# Shaping a minibinder for a Shewanella RES domain

How does a small protein cover a surface where oily side chains sit among charged and polar ones? The target, a RES domain from Shewanella, poses this problem across helices, strands and loops. Burying nonpolar groups is generally favorable, but a polar group that gives up its water needs another partner.

All structures here are predictions, and each statement about binding rests on a computed assessment of the interface, not a measurement.

Target sequence: MDNSKPIKISNESAAKAFIRGEFRRLRERFEEVNDKHILAFNRKKKTLKNFYQSQLDINRESLSELLIEYKVFNKGKTAELTKYIYIGATAIDIEGYKYTKDEHFYPLCSHVVDKKRPMNNNGYCIRALVYISEHAMARMITRNSKQSIKVVVDTLAGIFNENAIRMIFSDADVKFQNFVVVTRNCYIPFVRQENSDIPIMKTWVPEEYWDDKNNMKLSNLAHSLTEGEIRVFESNVFNSEVYISPDL

Starting binder, 63 residues: MLEKLYEVMKKYNIVHKNGFLYFYRGDEVVFQVLFYSRLEDLSDERLKNLIEFLILVSEELEK

This is the structural model for those sequences.
Amino acid sequence: MDNSKPIKISNESAAKAFIRGEFRRLRERFEEVNDKHILAFNRKKKTLKNFYQSQLDINRESLSELLIEYKVFNKGKTAELTKYIYIGATAIDIEGYKYTKDEHFYPLCSHVVDKKRPMNNNGYCIRALVYISEHAMARMITRNSKQSIKVVVDTLAGIFNENAIRMIFSDADVKFQNFVVVTRNCYIPFVRQENSDIPIMKTWVPEEYWDDKNNMKLSNLAHSLTEGEIRVFESNVFNSEVYISPDL
Amino acid sequence: MLEKLYEVMKKYNIVHKNGFLYFYRGDEVVFQVLFYSRLEDLSDERLKNLIEFLILVSEELEK
Repeated sequence: MDNSKPIKISNESAAKAFIRGEFRRLRERFEEVNDKHILAFNRKKKTLKNFYQSQLDINRESLSELLIEYKVFNKGKTAELTKYIYIGATAIDIEGYKYTKDEHFYPLCSHVVDKKRPMNNNGYCIRALVYISEHAMARMITRNSKQSIKVVVDTLAGIFNENAIRMIFSDADVKFQNFVVVTRNCYIPFVRQENSDIPIMKTWVPEEYWDDKNNMKLSNLAHSLTEGEIRVFESNVFNSEVYISPDL
Repeated sequence: MLEKLYEVMKKYNIVHKNGFLYFYRGDEVVFQVLFYSRLEDLSDERLKNLIEFLILVSEELEK
């Protein structure tokens, strides 16, 4: 085989197998790095605060290949607020969601750690922002010239910026049950279940499928967006209910 | 020693699933930590350390 070009993963079944193999490798890495640190806690007999700080540093290292975002807000030399977003490598069962038996979903998790607050009073906030279908990740891989987990991470980083998270994936700002997120490069349909505030990313549609035969409205909208801009439409239609990301 | 771990987890409303140890208050997760190892695969020494960790975190959360 010619080593000048990587082997392409050209179908969804192969992409899903690739994703599962990569996530298994990453889970084993977590066991080796992250879990060993927790399991060694008793040996050091340190304060929980000091142990927790080293755990955060280990989480950064352990999550490195799945990390969408890592931000530290300092006051002087002291990290005051830490925020990170990552893909959970363990498939989850979404209770009440009807899907095919073989379809896997993975959480996109947000952690916010505020050192000025006690642990029991908002010093530590964790939530899932979205459940990502394996199908959506497989499409990101099969439609990209680089076929790696980094493609998935980079694609999601382009969608889940700080303003999009606040406006779209917060209960206070957007309450659409069915909606589409449009970027310069793709559109992504989401569904929210009646008993859950966490949307499900159903698939991912890259710009390459927006050829000259795409409808004019979608093409005109996508071309009007700069990199990082996001628009949201309820009910998978483009109408006056569009929200403009404030980080424009 | 595994049975003792499960007793501590039940006492403090701790659940291991989805690669996390979840700490609940009622139906709400108030804290979680990444943990991918299978609990049943841990040695007695590691189970002791985990139990101590879970108790200390739970006590801090109850403050």

Each design is made from, and compared with, the best one so far, called the template. Mutations always refer to the binder.

1. What does Leu42Gly/Lys63Gly do to two loop residues, the first touching target Leu39 and the second making a backbone hydrogen bond to target Asn120? The design ranks far worse and is set aside. Its placement on the target is too uncertain to interpret. Glycine may make the loops floppier and costlier to order, though neither mutation can be singled out.

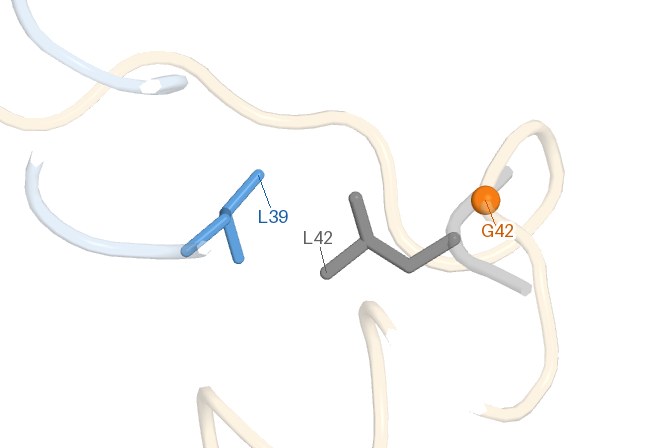
Leu42Gly near target Leu39, with the variant laid onto the template's pose; close-ups show the old side chain gray, the new one orange and target residues blue. Only one of the repeated predictions is pictured each time, with dashes for its possible hydrogen bonds; the discussion ignores those that don't recur across predictions.

2. Binder Tyr36, in a loop, lies against target Arg27, Phe30 and Glu31, with a backbone hydrogen bond to Asp35. How does Tyr36Leu fare? It is predicted to weaken binding, so tyrosine stays. Leucine keeps these interactions except the one with Arg27, which suggests that a smaller, branched side chain covers this patch less well than a flat ring.

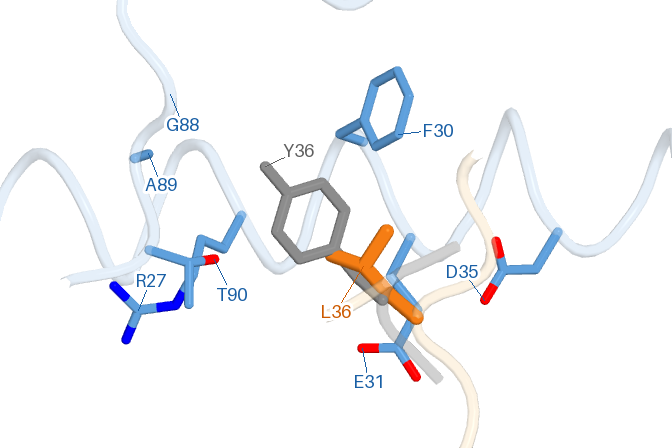
Tyr36Leu among target Arg27, Phe30, Glu31 and Asp35.

3. What about Tyr36Met/Glu60Phe, which changes the same tyrosine along with a glutamate in the binder's second helix that touches target Leu48 and Met119? This pair is inferior by the score and is dropped. In a shifted pose, Phe60 adds target Phe41, Thr47 and Phe51 to its neighbors, while Met36 loses target Glu31 and the bond to Asp35. The loop's losses may outweigh the helix's gains, but the effects are not separated.

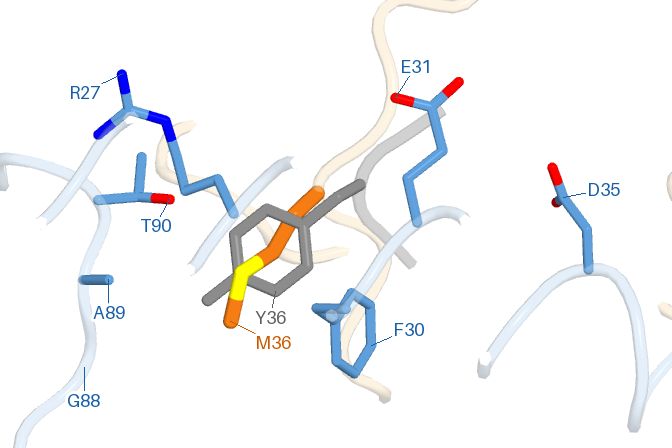
Tyr36Met beside target Arg27, Phe30, Glu31 and Asp35.

4. Arg46, also in the binder's second helix, rests on target Leu39. What follows from Arg46Val? The design is predicted to bind worse, and arginine remains. Valine still touches Leu39, so the contacts offer no explanation. Its low helix propensity, or the loss of positive charge near the target's acidic residues, could be responsible.

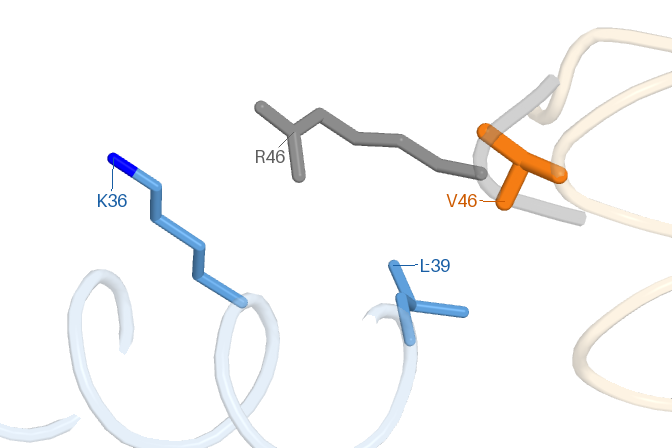
Arg46Val with target Lys36 and Leu39.

5. On the binder's second strand, Phe20 meets target Cys109. How does Phe20Ile compare? It ranks better and becomes the template. Ile20 sits against target Ile126, as binder Leu34 now does, and binder Tyr36 gains a hydrogen bond to the backbone of target Ala89. A compact, beta-branched residue suits a strand and may let its neighbors settle closer to the target.

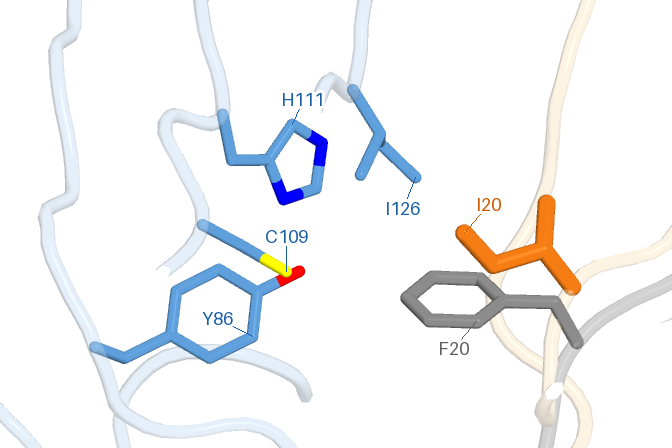
Phe20Ile near target Tyr86, Cys109, His111 and Ile126.

6. What happens with Ile20Leu/Phe53Ile, which alters both that partner of target Ile126 and a helix residue nestled among target Ile38, Phe41 and Phe51? Binding is predicted to weaken greatly, and the template stands. Both new side chains keep the old neighbors, yet binder Leu34 and Tyr36 lose hydrogen bonds to target Asn34 and Ala89, respectively. Shape probably matters beyond oiliness at one or both positions.

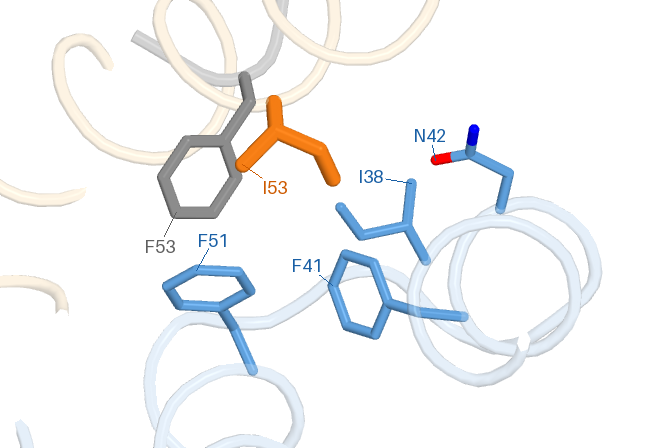
Phe53Ile among target Ile38, Phe41, Asn42 and Phe51.

7. Gln32, on the binder's third strand, touches target Ile126 and hydrogen-bonds to its backbone, whereas Leu47, in the second helix, has no lasting contact with the target. What comes of Gln32Gly/Leu47Lys? The design is far superior by the score, and both mutations enter the template. Gly32 only grazes target Tyr52, Gly123 and Ile126, and Lys47 finds no regular partner. The binder repositions, however, bringing its Asn18 to target Tyr131 and its Phe31 to target Leu48. Removing the glutamine side chain may allow a closer fit, although lysine could also contribute.

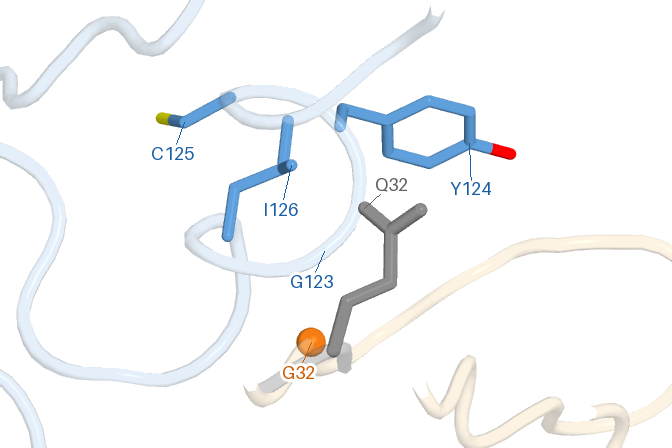
Gln32Gly beside target Gly123, Tyr124, Cys125 and Ile126.

8. Binder Tyr36 now occupies a pocket lined by target Arg27, Phe30, Leu63 and Gly88 through Thr90, with backbone hydrogen bonds to Glu31 and Thr90 and a further hydrogen bond to Asn59. Where does Tyr36Asn rank? It ranks far worse and is not kept. Asparagine hydrogen-bonds to target Thr90 and Glu31 but no longer reaches Leu63, Gly88 or Ala89. A small amide apparently leaves too much of the pocket empty.

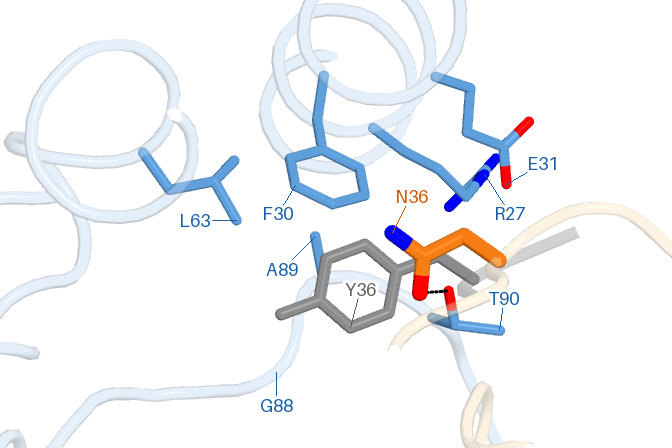
Tyr36Asn with target Arg27, Phe30, Glu31, Leu63 and Thr90.

9. Glu52, in the binder's second helix, leans on target Asn42. What is the effect of Glu52Ile? Predicted binding is about the same, so the template is unchanged. Isoleucine maintains the contact with Asn42, suggesting that this interaction does not depend on a negative charge.

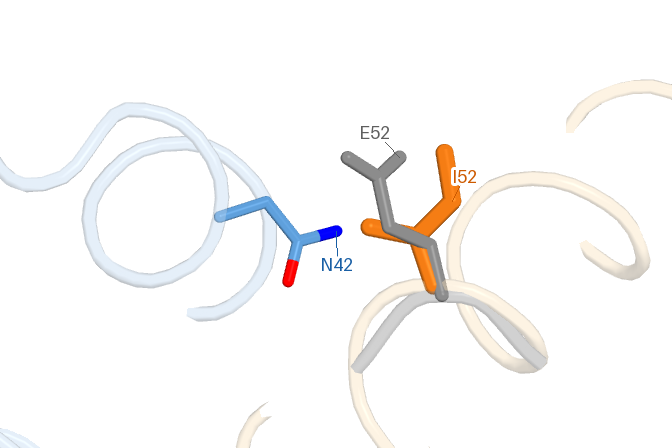
Glu52Ile next to target Asn42.

10. How does the binder respond to Tyr36Phe, which removes the hydroxyl from the pocket residue that hydrogen-bonds to target Asn59? The design ranks roughly level with the template, which keeps tyrosine. Phenylalanine lacks the bonds to target Asn59 and Glu31 but touches the same pocket walls and retains the backbone bond to Thr90. Taken with the earlier replacements, this points to the aromatic ring as the important feature.

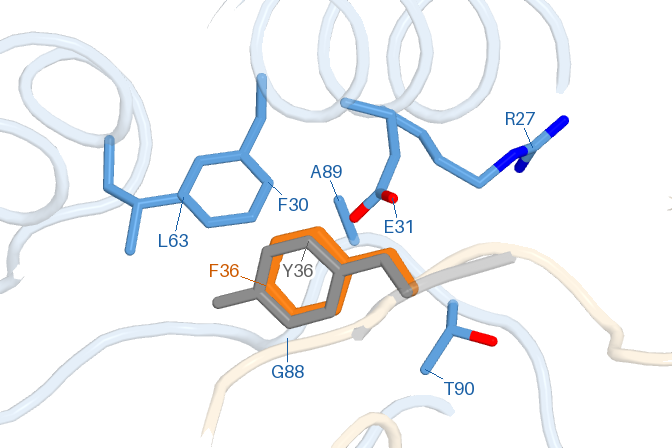
Tyr36Phe among target Arg27, Phe30, Leu63, Gly88, Ala89 and Thr90.

11. What if Glu52Gln turns the acid beside target Asn42 into a neutral amide of similar size? The ranking hardly moves, and glutamate stays. Gln52 still meets Asn42, and binder Leu34 picks up target Tyr86, His111 and Ile126 without evident benefit. Charge again seems to matter little at this position.

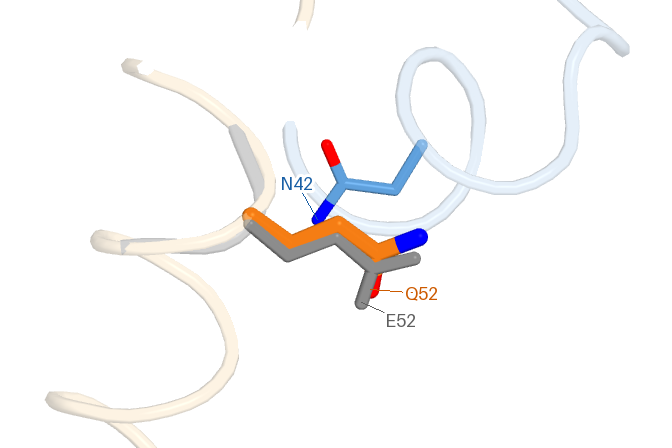
Glu52Gln next to target Asn42.

12. Binder Asp27 lies in a loop with no consistent target contact, while Asn49, in the second helix, touches target Leu39 and makes a backbone hydrogen bond to Asn42. What does Asp27Ser/Asn49Arg bring? It is predicted to bind far worse and is discarded. Arg49 keeps Leu39 but loses the bond, and the pose changes, separating binder Asn18 from target Tyr131 and binder Phe31 from target Leu48. Arginine may be too long for this spot, though an effect of Asp27Ser cannot be excluded.

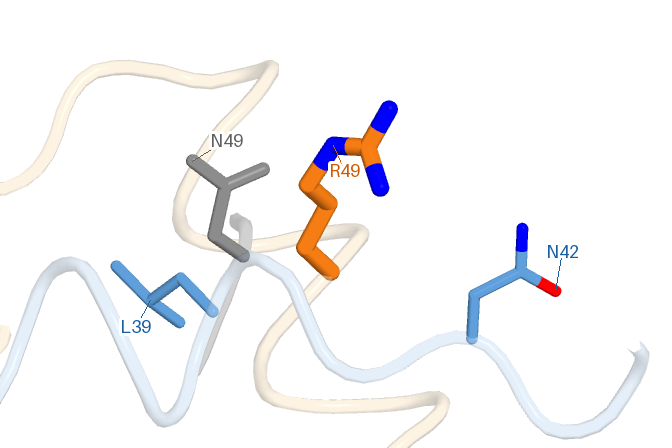
Asn49Arg with target Leu39 and Asn42.

13. And Glu52Tyr, which puts an aromatic ring where glutamate touches target Asn42? This design is far inferior by the score, leaving the template in place. Tyr52 reaches target Phe41 as well as Asn42, but the binder moves, and its Asn18 and Phe31 part from target Tyr131 and Leu48. Since isoleucine and glutamine are tolerated, the ring's bulk is a likelier cause than the missing charge.

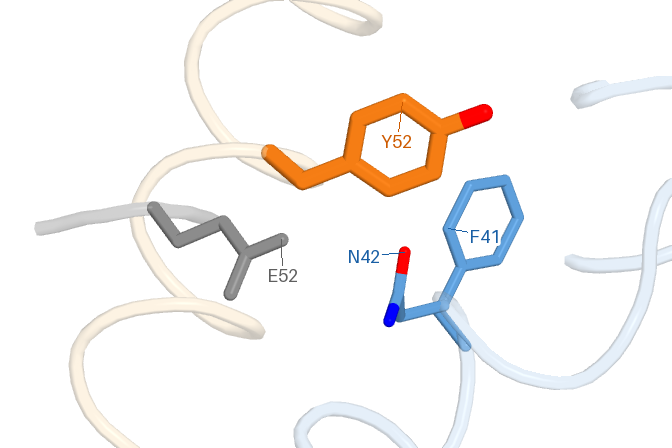
Glu52Tyr beside target Phe41 and Asn42.

14. Val29, on the binder's third strand, sits against target Gly123. What does the much larger side chain of Val29Trp do? It makes little difference to predicted binding, and valine is retained. Tryptophan contacts target Cys125 and Ile126 instead. There appears to be room here, with one contact traded for others of similar worth.

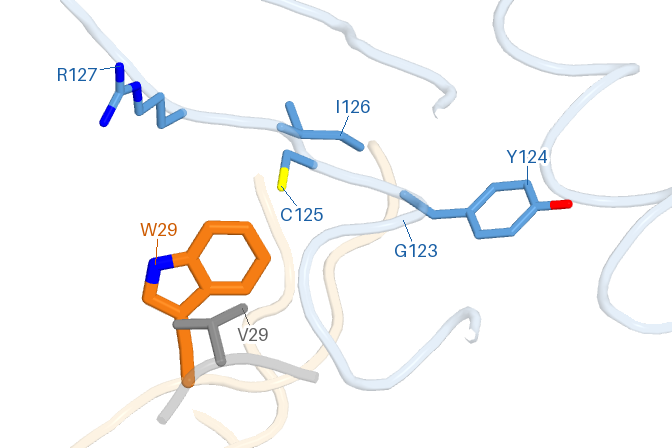
Val29Trp along the target stretch from Gly123 to Arg127.

15. How does Ser37Trp/Asn49Tyr fare, replacing a loop serine that touches target Glu31 and the asparagine that engages target Leu39 and Asn42? The pair is predicted to weaken binding sharply and is not adopted. Trp37 meets target Phe30 and hydrogen-bonds to Glu31, while Tyr49 moves to target Ile38, Phe41 and Phe51 and bonds to Gln55. In this altered pose, binder Asn18 and Phe31 lose target Tyr131 and Leu48. One or both large rings probably gain local contacts at the expense of the overall fit.

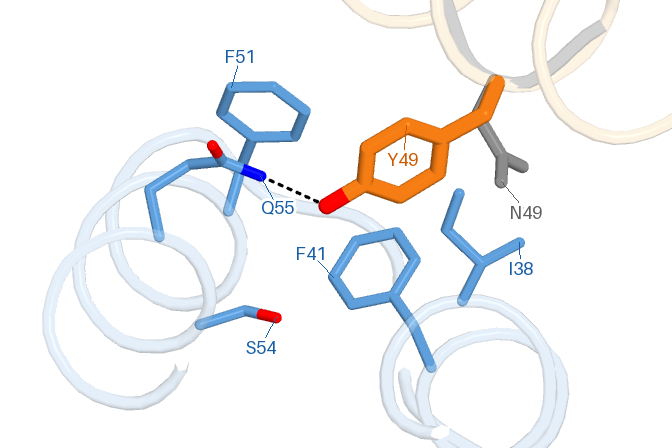
Asn49Tyr among target Ile38, Phe41, Phe51 and Gln55, with the old binder laid onto the new pose.

The best design in the series is design 7, which carries Phe20Ile/Gln32Gly/Leu47Lys. It ranks far better than the start, and its interface is predicted with confidence.

Final sequence: MLEKLYEVMKKYNIVHKNGILYFYRGDEVVFGVLFYSRLEDLSDERKKNLIEFLILVSEELEK

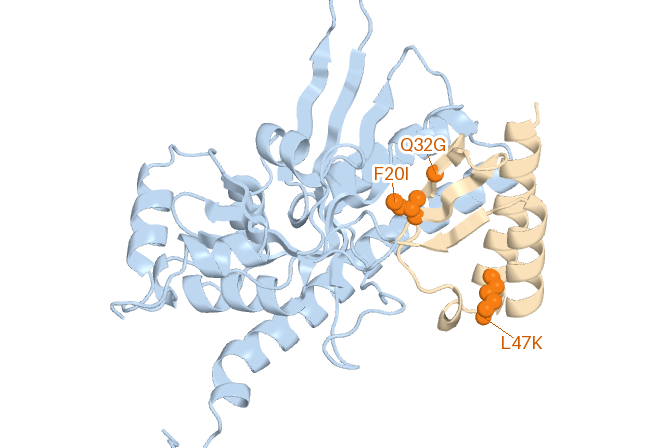
The final complex, with the target pale blue, the binder pale orange and the side chains that differ from the start as orange spheres.

What, then, does this target want? The predictions favor an aromatic ring, tyrosine or phenylalanine, at binder position 36, filling the pocket around target Arg27, Phe30 and Leu63. The favored pose also offers a nonpolar face, with binder Phe53, Leu56, Val57 and Leu61 covering target Ile38, Phe41, Leu48 and Phe51. Polar partners complete the interface: binder Arg46 forms salt bridges with target Glu31 and Asp35, while binder Asn49 and Asn18 hydrogen-bond to target Asn42 and Tyr131, respectively.

On the binder's strands, the predictions favor isoleucine over phenylalanine at position 20, and glycine at 32, though that glycine is assessed only together with Lys47. Position 29 accepts valine or tryptophan, and position 52 accepts medium-sized side chains with or without a negative charge. The predictions argue against removing the ring at 36, valine at 46 and tyrosine at 52. Paired mutations also cast doubt on bulk at 49, glycines at 42 and 63, and Leu20 combined with Ile53. A new local contact is worth little if the binder must give up a better overall fit to make it.